The target was an archaeal intracellular proteinase inhibitor BsuPI domain-containing protein.

Target sequence: MQDEDMEKILKLEIKSLKMGDFTLNLEIQVSNMGDIDLRLKLIDNTLATLKMMNFHGEHMFEHPIKVGSSEIYIRAGKSYVLNCKVKLPPLGSGIYYIYLASSFLLDIFPKFVYLESTLKKVIL

Starting minibinder: MKITEDVEYKIITEEEFEKLAKKYGYLKQDGDRRFLFQDDDGKRLLAVKLPNTTPPLYRLYFLN

This is the structural model for those sequences.
């Protein structure tokens, strides 16, 4: 399995995003779109890191989203879903963009896999 | 007051990316993965190199 094929096999998504007063409420999904079961070995129990950019492309904030295990298991054709809340730092009014970034190892592949979600726009 | 929404994008080739880079230059570059452009109308475009494609593809976001 080559790094080039991961875009067709694993997908990292912000499935829902809701803004509270000082929190982002996220539903995060990692989907195994392939035909074999996958075991993801996590760095520091981190499923993904939330990253926030401002209008100028500067990264203002990151928050690692952790799980209670060093591994997650995703059967072929299935997804791992996590709901979490992220407390925001003091931010000014304006347009911001968020995404998720994740790095991990697979049992079946000796190289790190890197995934990003698509951007979401957050207007404060 | 507080709004969340998807950001419109399209997938572009390395050739298309290089044409944008030649035409507009980078307003900001973050490593080899993120490239911010500003077009002639002042609208911002963000190209993000997809991590797992061969040949290279980019997600081009239309930021506003």

All structures and changes in binding described here were predicted by computation, not measured.

## Step 1: V7E/L46W

Binder V7 lay against target Y97, L119, K120 and K121, and binder L46 against target M53. The predicted effect of V7E/L46W on binding was a large reduction, so the starting design remained the parent sequence. No reliable bound structure emerged, leaving the cause uncertain: a charge among nonpolar groups and an oversized ring were both plausible.

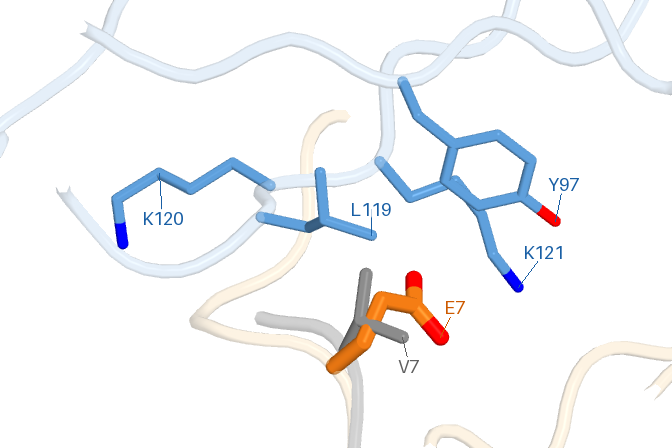
V7E near target Y97, L119, K120 and K121, with the old side chain gray, the new one orange and target residues blue. Only one of the repeated predictions is pictured each time, with dashes for its possible hydrogen bonds; the discussion ignores those that don't recur across predictions.

## Step 2: M1R/K2R/K28R/T54N

Binder M1 grazed target I123 and L124, K2 touched target M19, K28 met target G57 and E58, and T54 brushed target E4. These edits left predicted affinity about as it was and were not kept. R2 added a hydrogen bond to the target's G20 backbone, but binder L63 lost one to target Y97. Gains and losses may have cancelled.

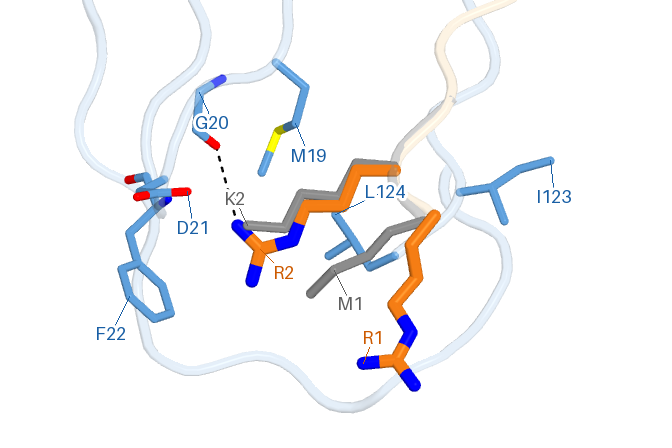
K2R and M1R near target M19, G20, I123 and L124.

## Step 3: I3G/E5I/R33W/R34K

Binder I3 rested on target I123, E5 formed a salt bridge with target K121, R33 lay on target Y114, and R34 bonded to target Y99 and E116. Judged against the parent sequence, the set conferred diminished predicted binding and was dropped. Backbone bonds at positions 3 and 5 survived, but their side-chain contacts vanished, W33 left target Y114, and K34 lost the hydrogen bond to target Y99. Any of these could have mattered.

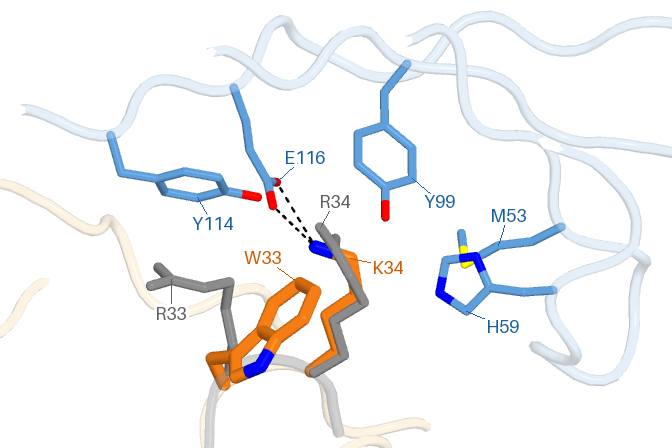
R34K and R33W near target Y99, Y114 and E116.

## Step 4: I3V/T4A

In the binder's N-terminal loop, I3 paired its backbone with target I123, and T4 hydrogen-bonded to the backbone of target L17. With I3V/T4A, predicted binding went up, and this became the parent sequence. V3 gave up target I123, while A4 and K2 formed backbone-to-backbone bonds with target L17 and M19. The smaller side chains may have let the loop settle along that target strand.

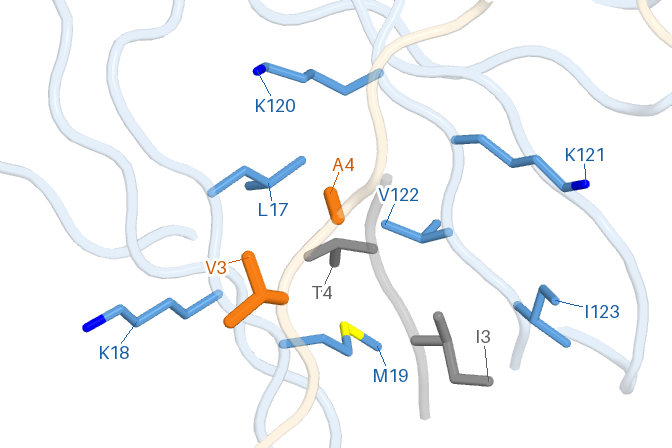
T4A and I3V near target L17, K18, M19 and I123.

## Step 5: D30Y/R44L

Binder D30 grazed target H59, while R44 lay on target F55 and hydrogen-bonded to its backbone and to target H56. The predicted effect was a large reduction in binding, and the pair was discarded. Y30 reached the target's H56–E58 loop, but L44 kept only the contact with target F55. Leucine's side chain cannot hydrogen-bond, a likely cost beside this loop.

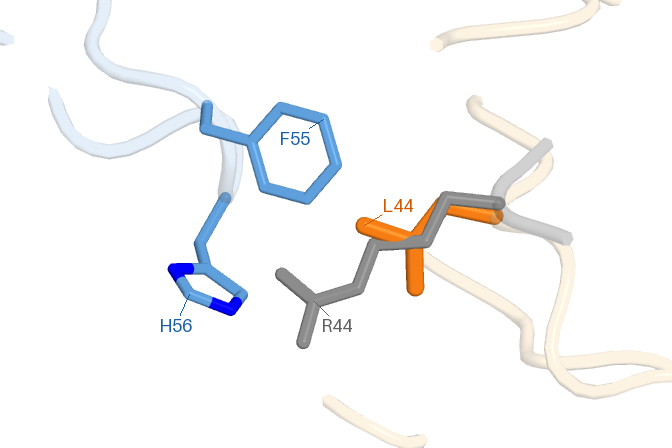
R44L beside target F55 and H56.

## Step 6: K2R/L46G

Binder K2 paired its backbone with target M19, and L46, on a strand, touched target M53. K2R/L46G weakened predicted affinity and was not kept. R2 bonded to the backbones of target G20 and D21, while G46 made no stable contact. Since K2R had been tolerated in step 2, the likelier cause was glycine, which removes nonpolar surface and suits strands poorly.

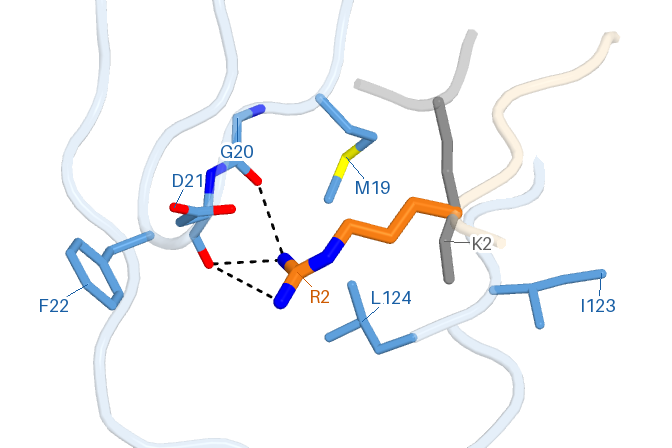
K2R near target M19, G20 and D21, with the old binder overlaid on the new pose.

## Step 7: M1F/Y9A/L46I/Y61W

Binder M1 touched target K18 and M19, Y9 target T118, and L46 target M53, while Y61 hydrogen-bonded to the target's L119 backbone. Judged against the parent sequence, the set conferred greatly diminished predicted binding and was dropped. F1 gained neighbors and I46 still met target M53, but A9 lost contact and W61 lost the hydrogen bond. Removing the tyrosines probably outweighed the added packing.

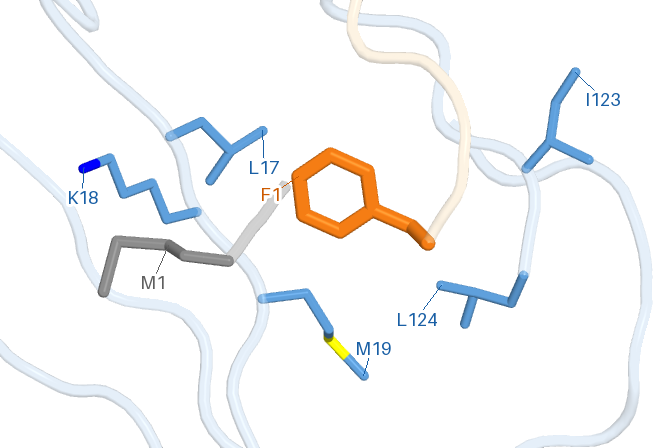
M1F near target L17, K18, M19 and L124, with the old binder overlaid on the new pose.

## Step 8: R33I/R34K/R44L/Y61F

Binder R33 and R34 both formed salt bridges with target E116 and lay on target Y114 and Y99, respectively. R44 bonded to target F55 and H56, and Y61 to target L119. With these edits, predicted binding fell sharply, and the parent sequence stood. K34 kept its salt bridge, but I33 nearly disengaged, and L44 and F61 packed without hydrogen bonds. Nonpolar contact apparently could not replace the polar groups.

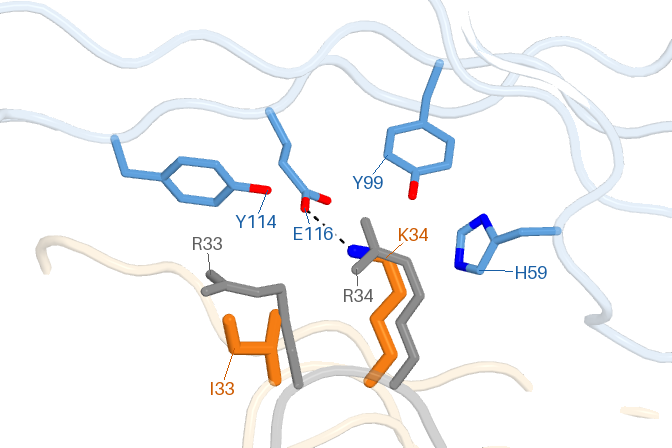
R34K and R33I near target Y99, Y114 and E116.

## Step 9: A4E/R33I/R34N/P51R

Binder A4 paired with target L17, R33 and R34 shared target E116, and P51 touched target Y114. The predicted effect was a large reduction in binding, and the set was discarded. E4 traded backbone pairing for a side-chain bond to the target's M19 backbone, and R51 still touched target Y114. Neither I33 nor N34 could offer target E116 a positive charge, which probably contributed.

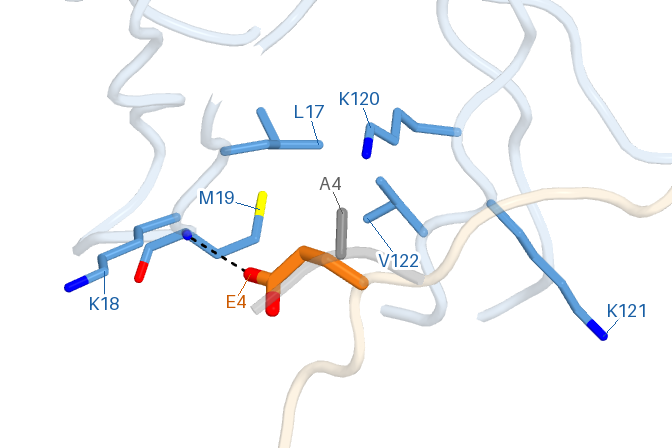
A4E near target L17, K18 and M19.

## Step 10: M1R/K2L/L50Y/N52F

Binder M1 and K2 contacted target M19, L50 brushed target E7, and N52 hydrogen-bonded to target E4, E7 and Y114. These edits weakened predicted affinity and were not kept. Y50 leaned on target E7, but F52 touched only target D3, and L2 lost its backbone pairing. Phenylalanine may have been a poor match for this acidic helix.

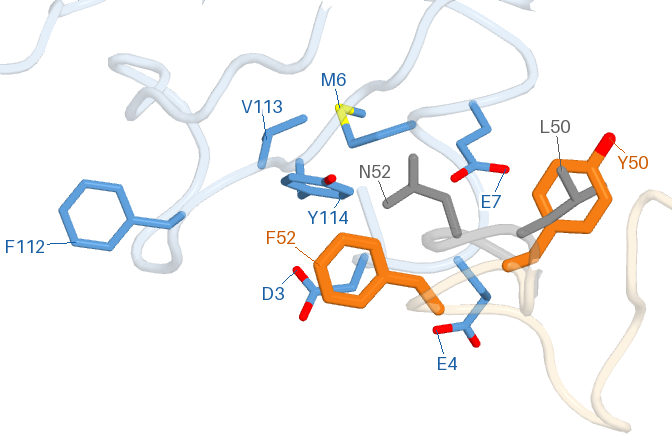
N52F and L50Y near target D3, E4, E7 and Y114.

## Step 11: Y9H/L46V

Binder Y9 rested against target T118, and L46 against target M53. Judged against the parent sequence, Y9H/L46V conferred much weaker predicted binding and was dropped. H9 only grazed target T118, and V46 had no stable partner. Both side chains were probably too short.

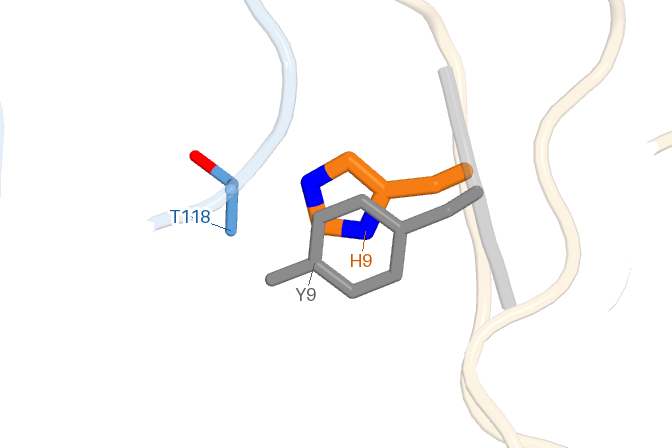
Y9H beside target T118.

## Step 12: K2G/V3A/A4F/L63R

Binder K2 and A4 paired with target M19 and L17, V3 brushed target L17 and K18, and L63 lay against target F55 and Y97. With these edits, predicted binding dropped steeply, and the parent sequence stood. F4 touched a broad patch including target L24 and V122, and R63 bonded to the target's F55 backbone, but both backbone pairings disappeared. The bulky ring may have displaced the loop.

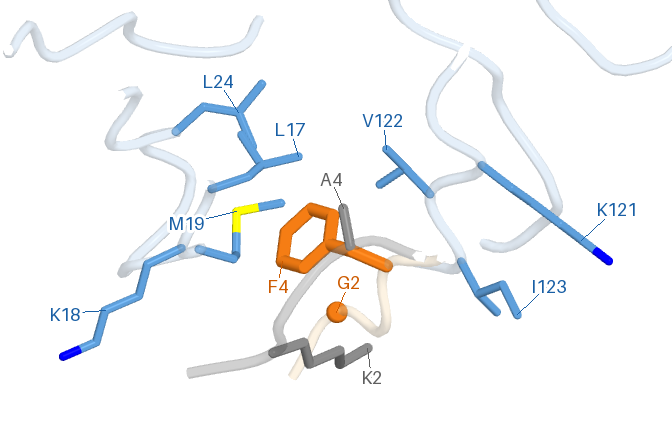
A4F and K2G near target L17, M19, L24 and V122.

## Step 13: V3I/K28R/L46G/Y61E

Binder V3 skimmed target L17 and K18, K28 met target G57 and E58, L46 touched target M53, and Y61 bonded to target L119. The predicted effect was a large reduction in binding, and the set was discarded. R28 gained a bond to the target's G57 backbone, but I3 and G46 lacked stable contacts and E61 lost the hydrogen bond. K28R had been tolerated earlier, so the other edits seemed likelier causes.

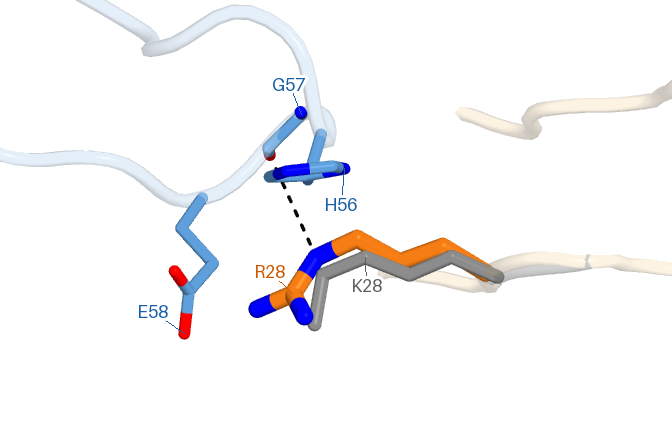
K28R beside target H56, G57 and E58.

## Step 14: K2E/Y9Q

Binder K2 paired with the target's M19 backbone, and Y9 lay on target T118. K2E/Y9Q weakened predicted affinity and was not kept. Both new residues made only glancing contacts. Like alanine and histidine, glutamine apparently failed to fill the tyrosine's place, though the charge reversal could also have contributed.

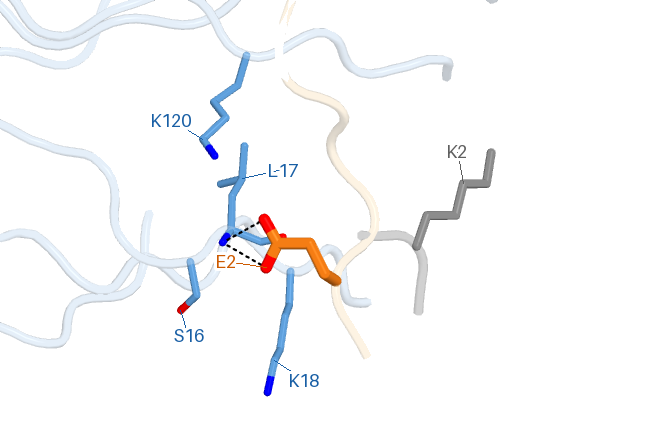
K2E near target S16, L17 and K18, with the old binder overlaid on the new pose.

## Step 15: D30Y/V48M/P51G/T53S

Binder D30, V48 and T53 only grazed the target, at H59, E116 and E4/E7 respectively, while P51 touched target Y114. Judged against the parent sequence, the set conferred improved predicted binding and became the new parent sequence.

Y30 covered target H56–E58 and bonded to the H56 backbone, and M48 reached target Y99 and L119. The G51 backbone bonded to target E7, S53 touched target E4, and binder R34 moved to target G57 and H59. Turning marginal positions into real contacts probably helped, though no single edit could be credited. The result also pointed to R44L as the liability in step 5.

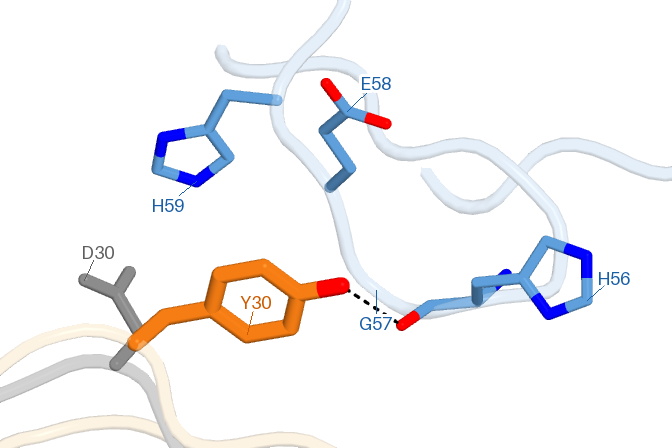
D30Y beside target H56, G57, E58 and H59.

## Step 16: Y30D/R33E/L36V/G51K

Binder Y30 and L36 touched target H56, R33 engaged target Y114 and E116, and G51 bonded to target E7. With these edits, predicted binding went far down, and the parent sequence stood. D30 and V36 scarcely reached the target's loop, K51 shifted to target Y114, and E33 lost contact. Shorter side chains and repulsion from target E116 were plausible causes.

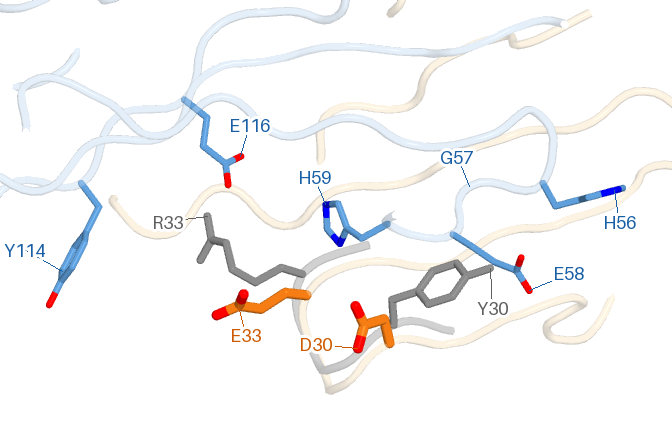
Y30D and R33E near target H56–H59, Y114 and E116.

## Step 17: V7Y/R33N/R34Y/L50K

Binder V7 sat among target Y97 and L119–K121, R33 engaged target Y114 and E116, R34 bonded to target G57 and H59, and L50 touched target E7. The predicted effect was a large reduction in binding, and the set was discarded. K50 gained a salt bridge with target E7 and Y34 reached target M53, but N33 lost the bridge to target E116. Binder K2 and A4 also lost their backbone pairing, perhaps because Y7 crowded the loop.

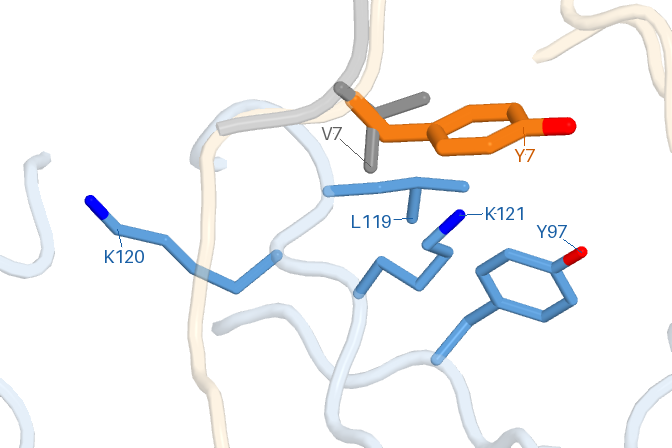
V7Y among target Y97, L119, K120 and K121.

## The final design and the target's preferences

The best design came from step 15 and carried I3V/T4A/D30Y/V48M/P51G/T53S. Its modelled interface was confident, and its predicted binding was far better than the starting design's.

Final sequence: MKVAEDVEYKIITEEEFEKLAKKYGYLKQYGDRRFLFQDDDGKRLLAMKLGNSTPPLYRLYFLN

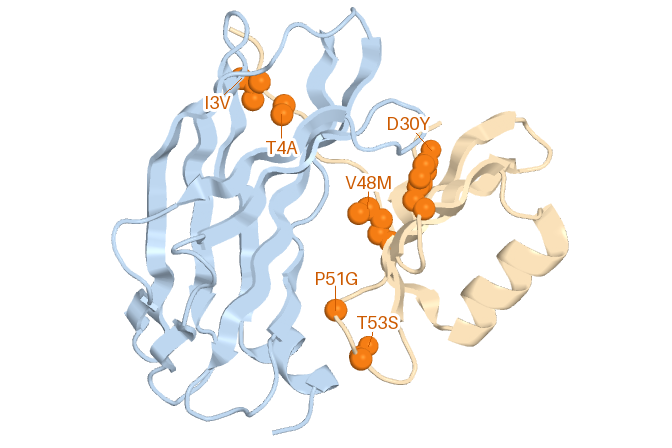
The final complex, with the target pale blue, the binder pale orange and side chains that differ from the start as orange spheres.

Because edits came in groups, preferences at single positions remained inferences. The predictions favored an N-terminal loop pairing its backbone with target L17, M19, L119 and K121, with compact side chains at binder positions 3, 4 and 7. They favored binder tyrosines at 9 against target T118, at 30 over target H56–E58, and at 61 bonding to target L119. Binder L46 suited target M53, M48 suited target Y99 and L119, and small residues at 51 and 53 suited the target's acidic helix.

The predictions also favored arginine at binder position 33, where it met target Y114 and E116, and at 34 and 44, beside the target's F55–H59 loop. They disfavored replacing those arginines, L46, Y9 or Y61, and putting bulky or acidic residues at binder positions 4 and 7.